User: The target is the DUF1801 domain-containing protein from Nocardia cyriacigeorgica.

Target sequence: MTAKPTTVDTYIAGFPDDVRPVLNGLRATIRATLPDAEETIRYDIPTYRLHDHNVVHFAGWKHHISLYPVPEGDAELTRALARYQTGKGTLKFPLGEPIPEELIIRIVTLLAER

Starting binder sequence: SRKERNKAIRDLLYIIKSILSEKFYEEVNRLYDSGIITEEEYSELEDLFEEVAEGVLSVIFYLEFNE

Predicted starting complex, target first:
Amino acid sequence: MTAKPTTVDTYIAGFPDDVRPVLNGLRATIRATLPDAEETIRYDIPTYRLHDHNVVHFAGWKHHISLYPVPEGDAELTRALARYQTGKGTLKFPLGEPIPEELIIRIVTLLAER
Amino acid sequence: SRKERNKAIRDLLYIIKSILSEKFYEEVNRLYDSGIITEEEYSELEDLFEEVAEGVLSVIFYLEFNE
């Protein structure tokens, strides 16, 4: 039984070899977009904080990655997110498809501006 | 305040998710290691558990980002 992760490094290390590069790629995109954010673990998942609040979280699952929360935006953004959105607050990105890096950058940028 | 109440609820949900995850894997691993369930049954049970765990996280983050 694996101990709960306390760093994003140990979190990602708990995934299969073919999933880790996807998670590290997402991690790298978020870190490049938010260079001043604190990278930490909250609720057992990777979390990025600015000042005193959480900006964005991500989690790995068997078949997808989830990203939280869903940013508010214009109709164009809403259409771009529609295929990934589950409910009001979750974006899911299938592991069998490339992660849309440019969309991730846009999401994370908007969340940081909140 | 609403922020303090929402934090208390998020903390409760996280405790619940943590307990469920620990107990689920403790038992599913025991059943698999004992030969009681197959690899396919393990995978199906894990899929169901992930739906539960994701549901709990979705509520936690709904509260966090709508405060």

Expert: All structures here are computed, and every verdict on binding is a prediction from a modelled interface, not a measurement.

User: What does Arg10Leu + Phe61Leu + Phe65Leu do to the binder?

Expert: The predicted effect is strongly negative, so the starting design remains the parent sequence. On the binder's first helix, Leu10 cannot make the hydrogen bond from Arg10 to the target's Tyr43. On the second, Leu61 still touches the target's Tyr43, His57 and Tyr68 but no longer reaches Ile45, and Leu65 loses a backbone hydrogen bond to the target's Arg114. Any of these losses could contribute.

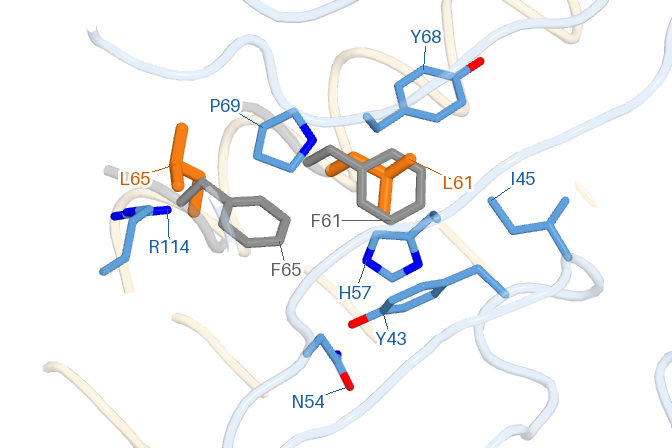
Phe61Leu + Phe65Leu near the target's Tyr43, Ile45, His57 and Arg114, with old side chains gray, new ones orange and target residues blue. Throughout, dashed lines are the polar contacts of just the one model drawn; a bond that most other predictions lack is treated as absent in the text.

User: How about Arg10Glu + Tyr14Gln + Glu64Lys?

Expert: This mutant scores far below the parent sequence. Glu10 still hydrogen-bonds to the target's Tyr43, but Gln14 gives up the tyrosine's bond to the target's Lys4 and its packing against Asp44. Lys64 reverses a charge and loses the glutamate's hydrogen bonds to the target's Asn54 and His57, which may prefer an acceptor there.

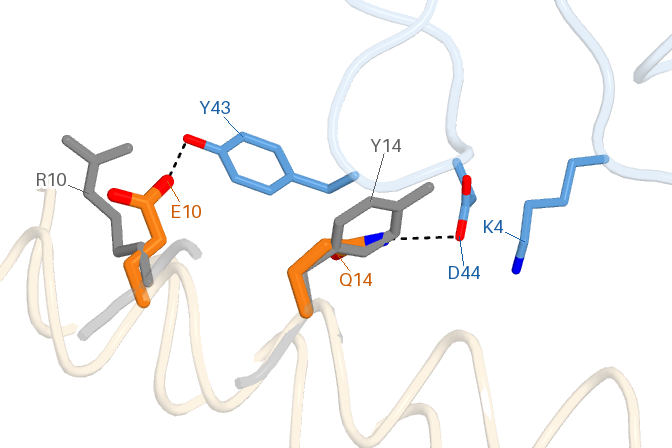
Arg10Glu + Tyr14Gln beside the target's Lys4, Tyr43 and Asp44.

User: And Arg10Asp + Glu46Ala + Phe65Asp?

Expert: The modelled interface deteriorates sharply. Neither Asp10 nor Ala46 keeps a steady contact, which removes a hydrogen bond to the target's Tyr43 and a salt bridge to its Lys62. The binder's Tyr14 also slips off the target's Tyr43 and Asp44. Asp65 forms a salt bridge with the target's Arg114, apparently too little to compensate.

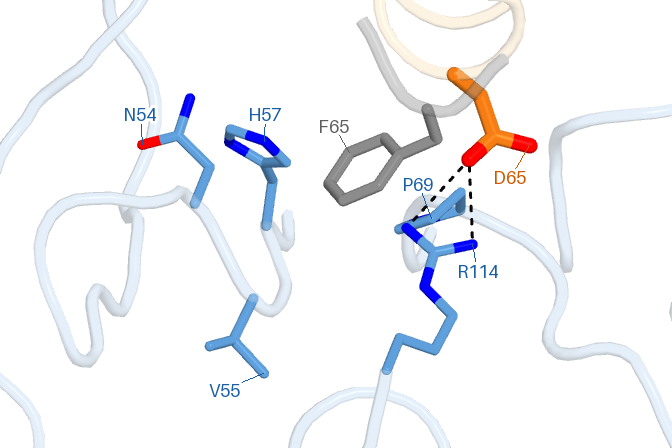
Phe65Asp with the target's His57, Pro69 and Arg114.

User: What happens with Tyr14His + Ser43Glu + Ile60Lys?

Expert: It is a much poorer predicted binder, and its placement on the target is too uncertain to read new contacts. In the parent sequence, Tyr14 and Ile60 both lie against the target's Tyr43, while Ser43 hydrogen-bonds to the target's Lys62. Putting a charge in place of the hydrophobic Ile60 could be costly, but that is conjecture.

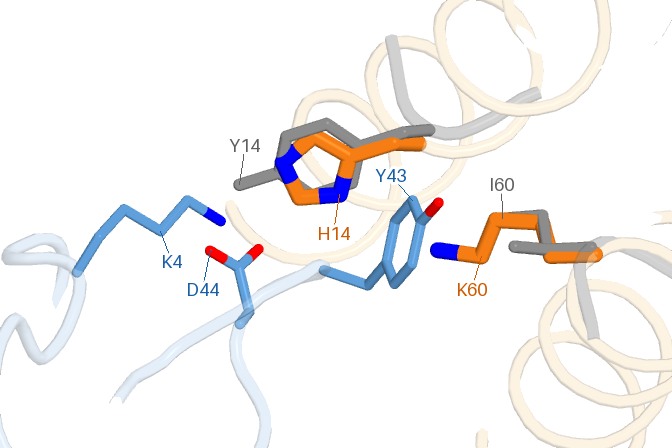
Tyr14His + Ile60Lys with the target's Lys4, Tyr43 and Asp44.

User: What about Glu50His + Phe65Asp?

Expert: The predicted effect is negative. Glu50 rests against the target's Trp61 and Lys62 and hydrogen-bonds to the backbone of Lys62, whereas His50 keeps only the Trp61 contact. The binder's Glu46 also loses its salt bridge to that lysine, and Ser43 its backbone bond. Asp65 again pairs with the target's Arg114, so the loosening around Lys62 is a plausible cause.

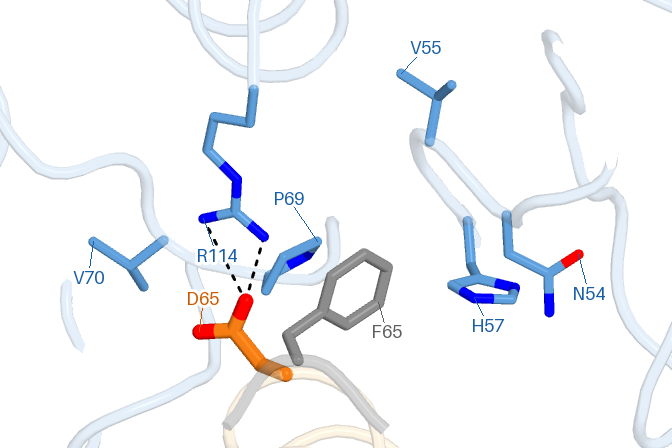
Phe65Asp near the target's Asn54, Pro69 and Arg114.

User: How does Arg10Lys + Glu54Tyr fare?

Expert: It scores below the parent sequence. Lys10 retains the positive charge but only grazes the target's Tyr43. Tyr54 lies against the target's Trp61, His64 and Thr90, yet forfeits the glutamate's hydrogen bonds to Trp61 and His64 and its salt bridge to Lys92. Bulk seems a poor substitute for those polar links, though the Arg10 replacement may share the blame.

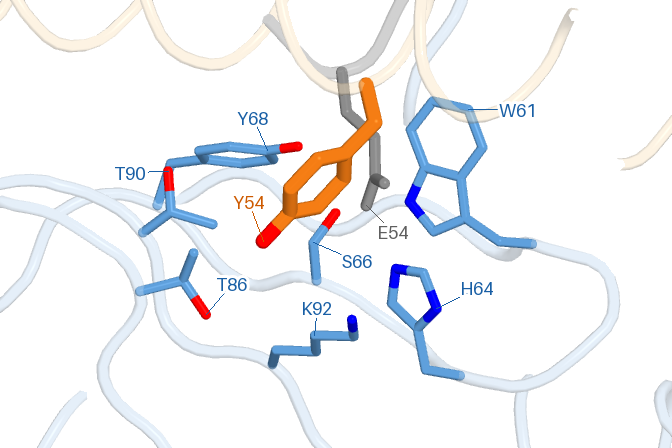
Glu54Tyr among the target's Trp61, His64, Thr90 and Lys92.

User: What comes of Ser58Asp + Phe65Ala?

Expert: The modelled interface improves, and this mutant becomes the parent sequence. Ser58, on the second helix, hardly reaches the target's Thr90. Asp58 hydrogen-bonds to that residue and to the target's loop backbone at Lys88, Gly89 and Thr90, and rests against Gly87. A carboxylate is well suited to a loop's backbone NH groups, making this the likely source of the gain, though it is not tested alone. Ala65 keeps the contact with the target's Pro69 and the backbone bond to Arg114, so the ring appears dispensable.

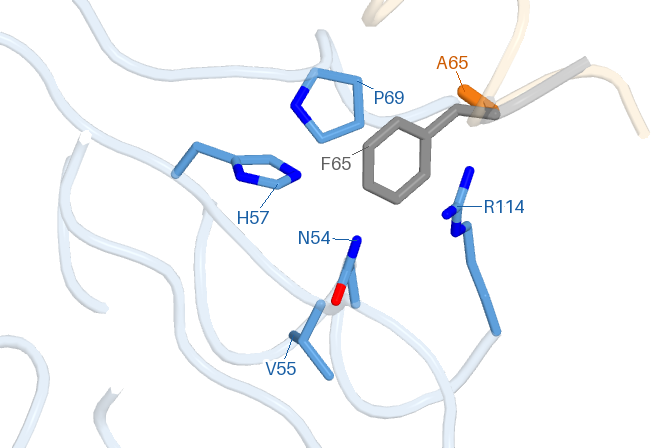
Phe65Ala beside the target's His57, Pro69 and Arg114.

User: What does Ser18Thr + Glu54Asp + Leu57Tyr do?

Expert: This is a better predicted binder, and it takes over as the parent sequence. Thr18 preserves the serine's hydrogen bond to the target's Lys4. The shorter Asp54 gives up the salt bridge to the target's Lys92 but hydrogen-bonds to Trp61, His64, Ser66 and Tyr68. Tyr57 keeps the leucine's packing on the target's Trp61 and Tyr68, extends it to Tyr43 and Ile45, and bonds to the backbone of Tyr43. Both second-helix replacements seem to fit more closely, but their contributions cannot be separated.

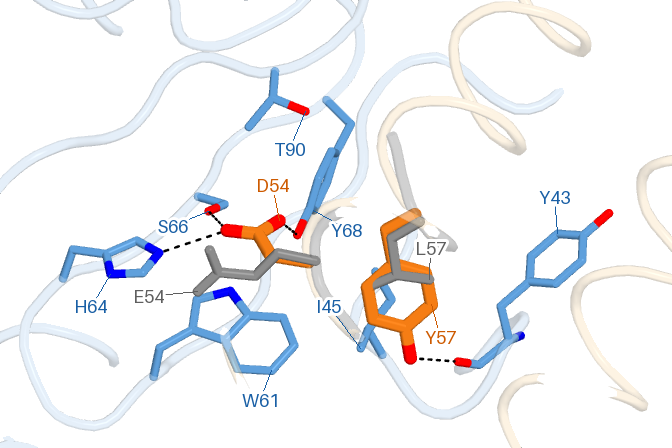
Glu54Asp + Leu57Tyr with the target's Tyr43, Ile45, Trp61, His64, Ser66 and Tyr68.

User: And Ile19Lys + Ser21Thr + Asn29Asp?

Expert: The predicted effect is neutral, and the parent sequence stays. All lie on the first helix, where positions 19 and 21 have no steady target contact before or after. Asp29 loses only the asparagine's faint touch on the target's Met1.

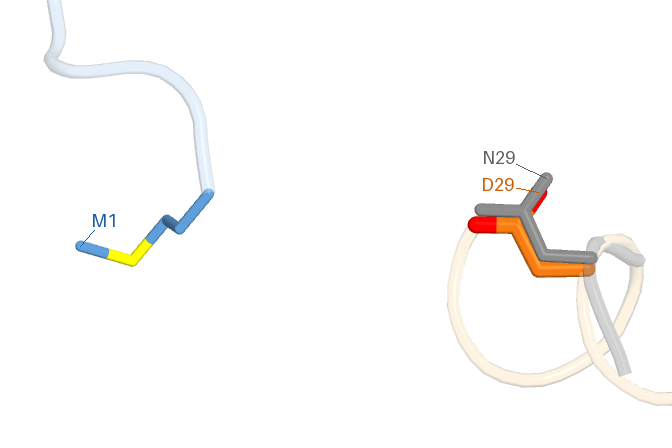
Asn29Asp with the target's Met1.

User: How about Arg10Gln + Leu12Phe?

Expert: The modelled interface deteriorates, even though the binder's Lys17 gains a salt bridge to the target's Asp44. Gln10 merely brushes the target's Tyr43, where arginine makes a hydrogen bond. That is the visible loss, but Phe12, which like the leucine makes no steady target contact, might disturb the binder's own packing.

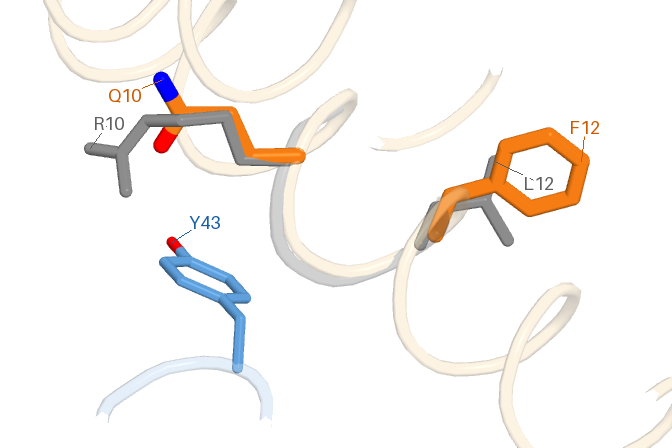
Arg10Gln + Leu12Phe with the target's Tyr43.

User: What happens with Tyr14Phe + Val28Ala?

Expert: It scores about level with the parent sequence, which is retained. Phe14 lacks the hydroxyl and loses the hydrogen bonds to the target's Lys4 and Asp44, but still packs against Tyr43 and Asp44. The ring therefore seems to matter more than those bonds. Position 28 stays clear of the target.

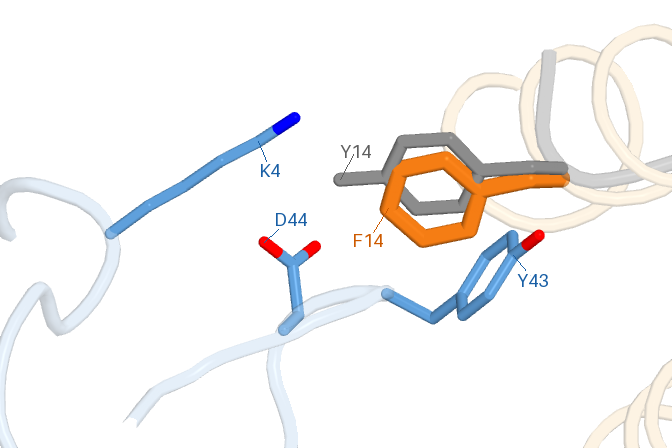
Tyr14Phe beside the target's Lys4, Tyr43 and Asp44.

User: What about Asp33Asn + Val52Ala?

Expert: The modelled interface is about as good as before, so the parent sequence stands. Neither position holds a contact with the target. The binder's Tyr14 loses its hydrogen bond to the target's Lys4, another sign that this bond is expendable.

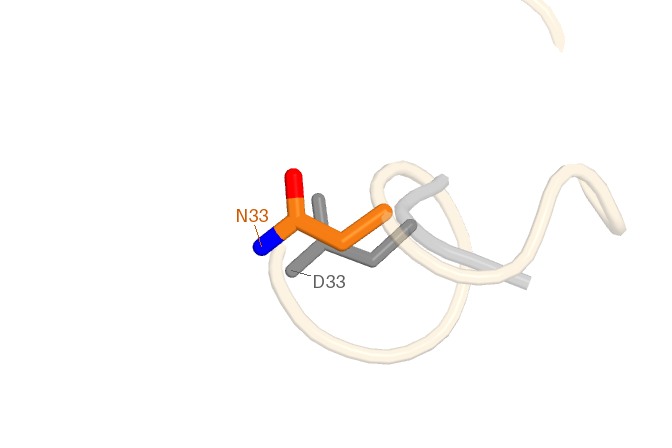
Asp33Asn, with no target residue near enough to be drawn.

User: How does Asp54Ala + Phe61Asn fare?

Expert: The predicted effect is strongly negative. Ala54 cannot make the aspartate's hydrogen bonds and only touches the target's Tyr68. Asn61 bonds to the target's Asn54 and His57 but abandons the ring's packing on Tyr43, Ile45 and Tyr68. The binder shifts, breaking the bonds from its Arg10 to the target's Tyr43 and from its Ser43 to the target's Lys62. This suggests that one or both replaced residues hold it in position.

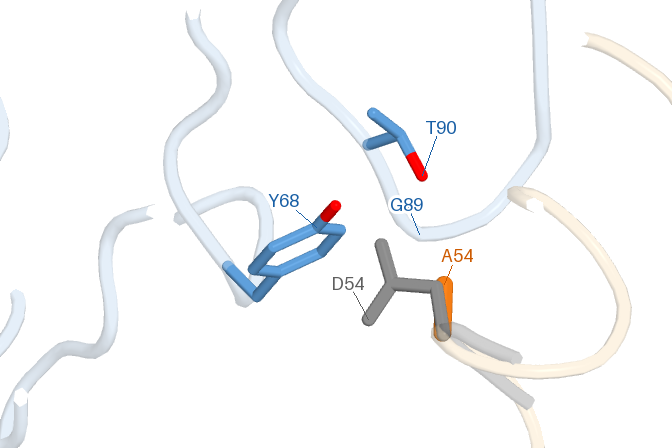
Asp54Ala near the target's Tyr68, Gly89 and Thr90, with the old binder laid onto the new pose.

User: And Tyr14Phe + Leu48Ile + Phe49Tyr?

Expert: This is neither a better nor a poorer predicted binder, and it is not carried forward. Phe14 again keeps the packing on the target's Tyr43 and Asp44 without the hydrogen bonds. The conservative replacements at 48 and 49, on the second helix, make no steady contact with the target.

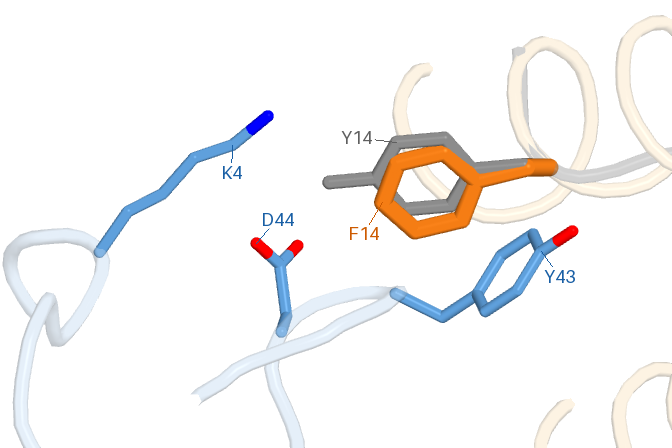
Tyr14Phe with the target's Lys4, Tyr43 and Asp44.

User: What comes of Glu50Lys + Tyr57Phe + Tyr62Asp?

Expert: The mutant scores far below the parent sequence. Lys50 loses its hold on the target's Lys62, plausibly through charge repulsion, and as with His50, the binder's Ser43 and Glu46 lose bonds to that lysine too. Phe57 packs like the tyrosine but cannot bond to the backbone of the target's Tyr43. A new salt bridge from Asp62 to the target's Lys88 does not rescue the combination.

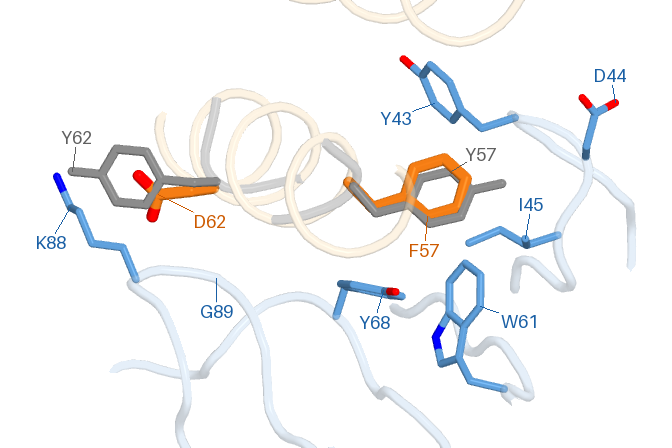
Tyr57Phe + Tyr62Asp with the target's Tyr43, Ile45, Trp61, Tyr68 and Lys88.

User: What does Arg10Glu + Asp54Val + Glu64Asp do?

Expert: The modelled interface deteriorates greatly. Val54 still touches the target's Trp61 but offers nothing to the polar groups that the aspartate engages. The shorter Asp64 keeps the hydrogen bond to the target's Asn54 and loses the one to His57. Glu10 retains a bond to the target's Tyr43, so the visible damage is at binder positions 54 and 64.

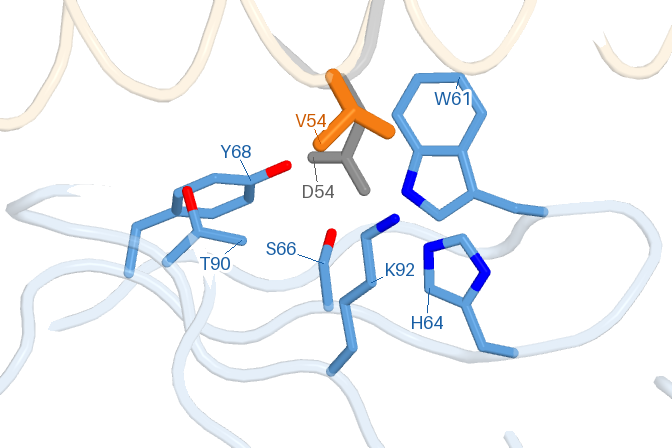
Asp54Val among the target's Trp61, His64, Ser66 and Tyr68.

User: How about Glu46Asp + Tyr57Ser + Ala65Asp?

Expert: It is a far poorer predicted binder. Asp46 seems too short to keep the salt bridge with the target's Lys62. Ser57 touches only the target's Tyr68, giving up Tyr43, Ile45 and Trp61, and the binder's Asp54 loses its bond to that tryptophan. Asp65 trades a backbone bond for a salt bridge to the target's Arg114, again without making up the losses.

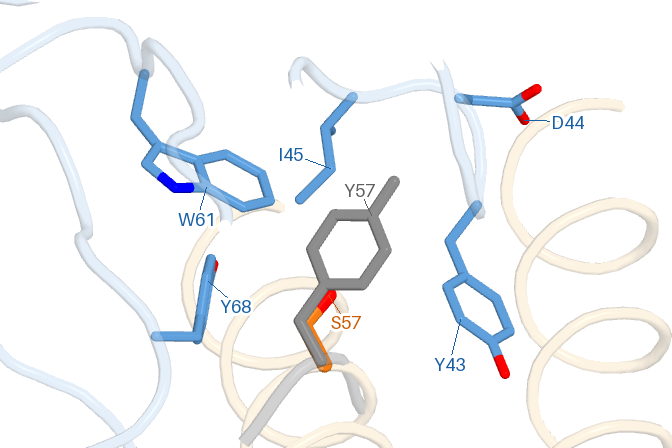
Tyr57Ser with the target's Tyr43, Ile45, Trp61 and Tyr68.

User: What happens with Arg10Ala + Asp54Ile + Tyr57Asn?

Expert: The predicted effect is negative. Ala10 scarcely meets the target's Tyr43. Ile54 packs against the target's Trp61 and Lys92 without hydrogen bonding, and Asn57 bonds to the target's Tyr68 but loses the tyrosine's other contacts. The contacts do not explain why this drop is milder than with Ala54 or Val54.

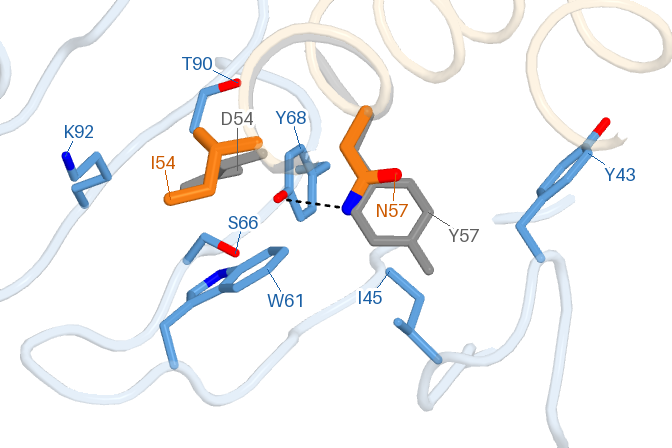
Asp54Ile + Tyr57Asn with the target's Tyr43, Trp61, Tyr68 and Lys92.

User: Which design comes out best, and what does this target want from a binder?

Expert: The best predicted binder carries Ser18Thr + Glu54Asp + Leu57Tyr + Ser58Asp + Phe65Ala. It scores above the start, and its interface is modelled with confidence.

Final sequence: SRKERNKAIRDLLYIIKTILSEKFYEEVNRLYDSGIITEEEYSELEDLFEEVADGVYDVIFYLEANE

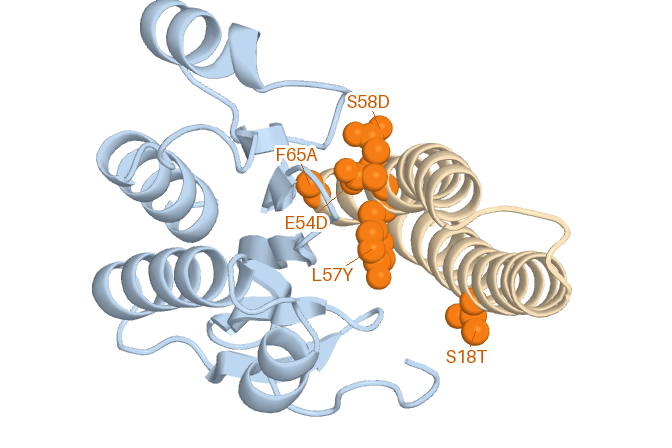
The final complex, with the target pale blue, the binder pale orange and side chains that differ from the start as orange spheres.

The predictions favor a second helix that combines aromatic packing with well-placed acids, although replacements come in groups and each position's role is inferred. The binder's Tyr57 and Phe61 cover the target's Tyr43, Ile45 and Tyr68, with Tyr57 also reaching Trp61 and the hydrophobic Ile60 resting on Tyr43. Aspartate suits position 54, facing the target's Trp61, His64, Ser66 and Tyr68, and position 58, facing the target's loop from Gly87 to Thr90. Glutamates at 46 and 50 join Ser43 and Asp47 in holding the target's Lys62, while Glu64 reaches the target's Asn54 and His57. Alanine suffices at 65.

On the first helix, the predictions favor Arg10, since every mutant replacing it scores below its parent sequence, and tyrosine or phenylalanine at 14. Binder positions 19, 21, 28, 29, 33, 48, 49 and 52 tolerate the replacements tried. The changes to avoid are hydrophobic side chains at 54, small polar ones at 57 or 61, lysine at 50, 60 or 64, and shortening the glutamates at 46 and 64. An added salt bridge to the target's Lys88 or Arg114 should not be expected to repay such losses.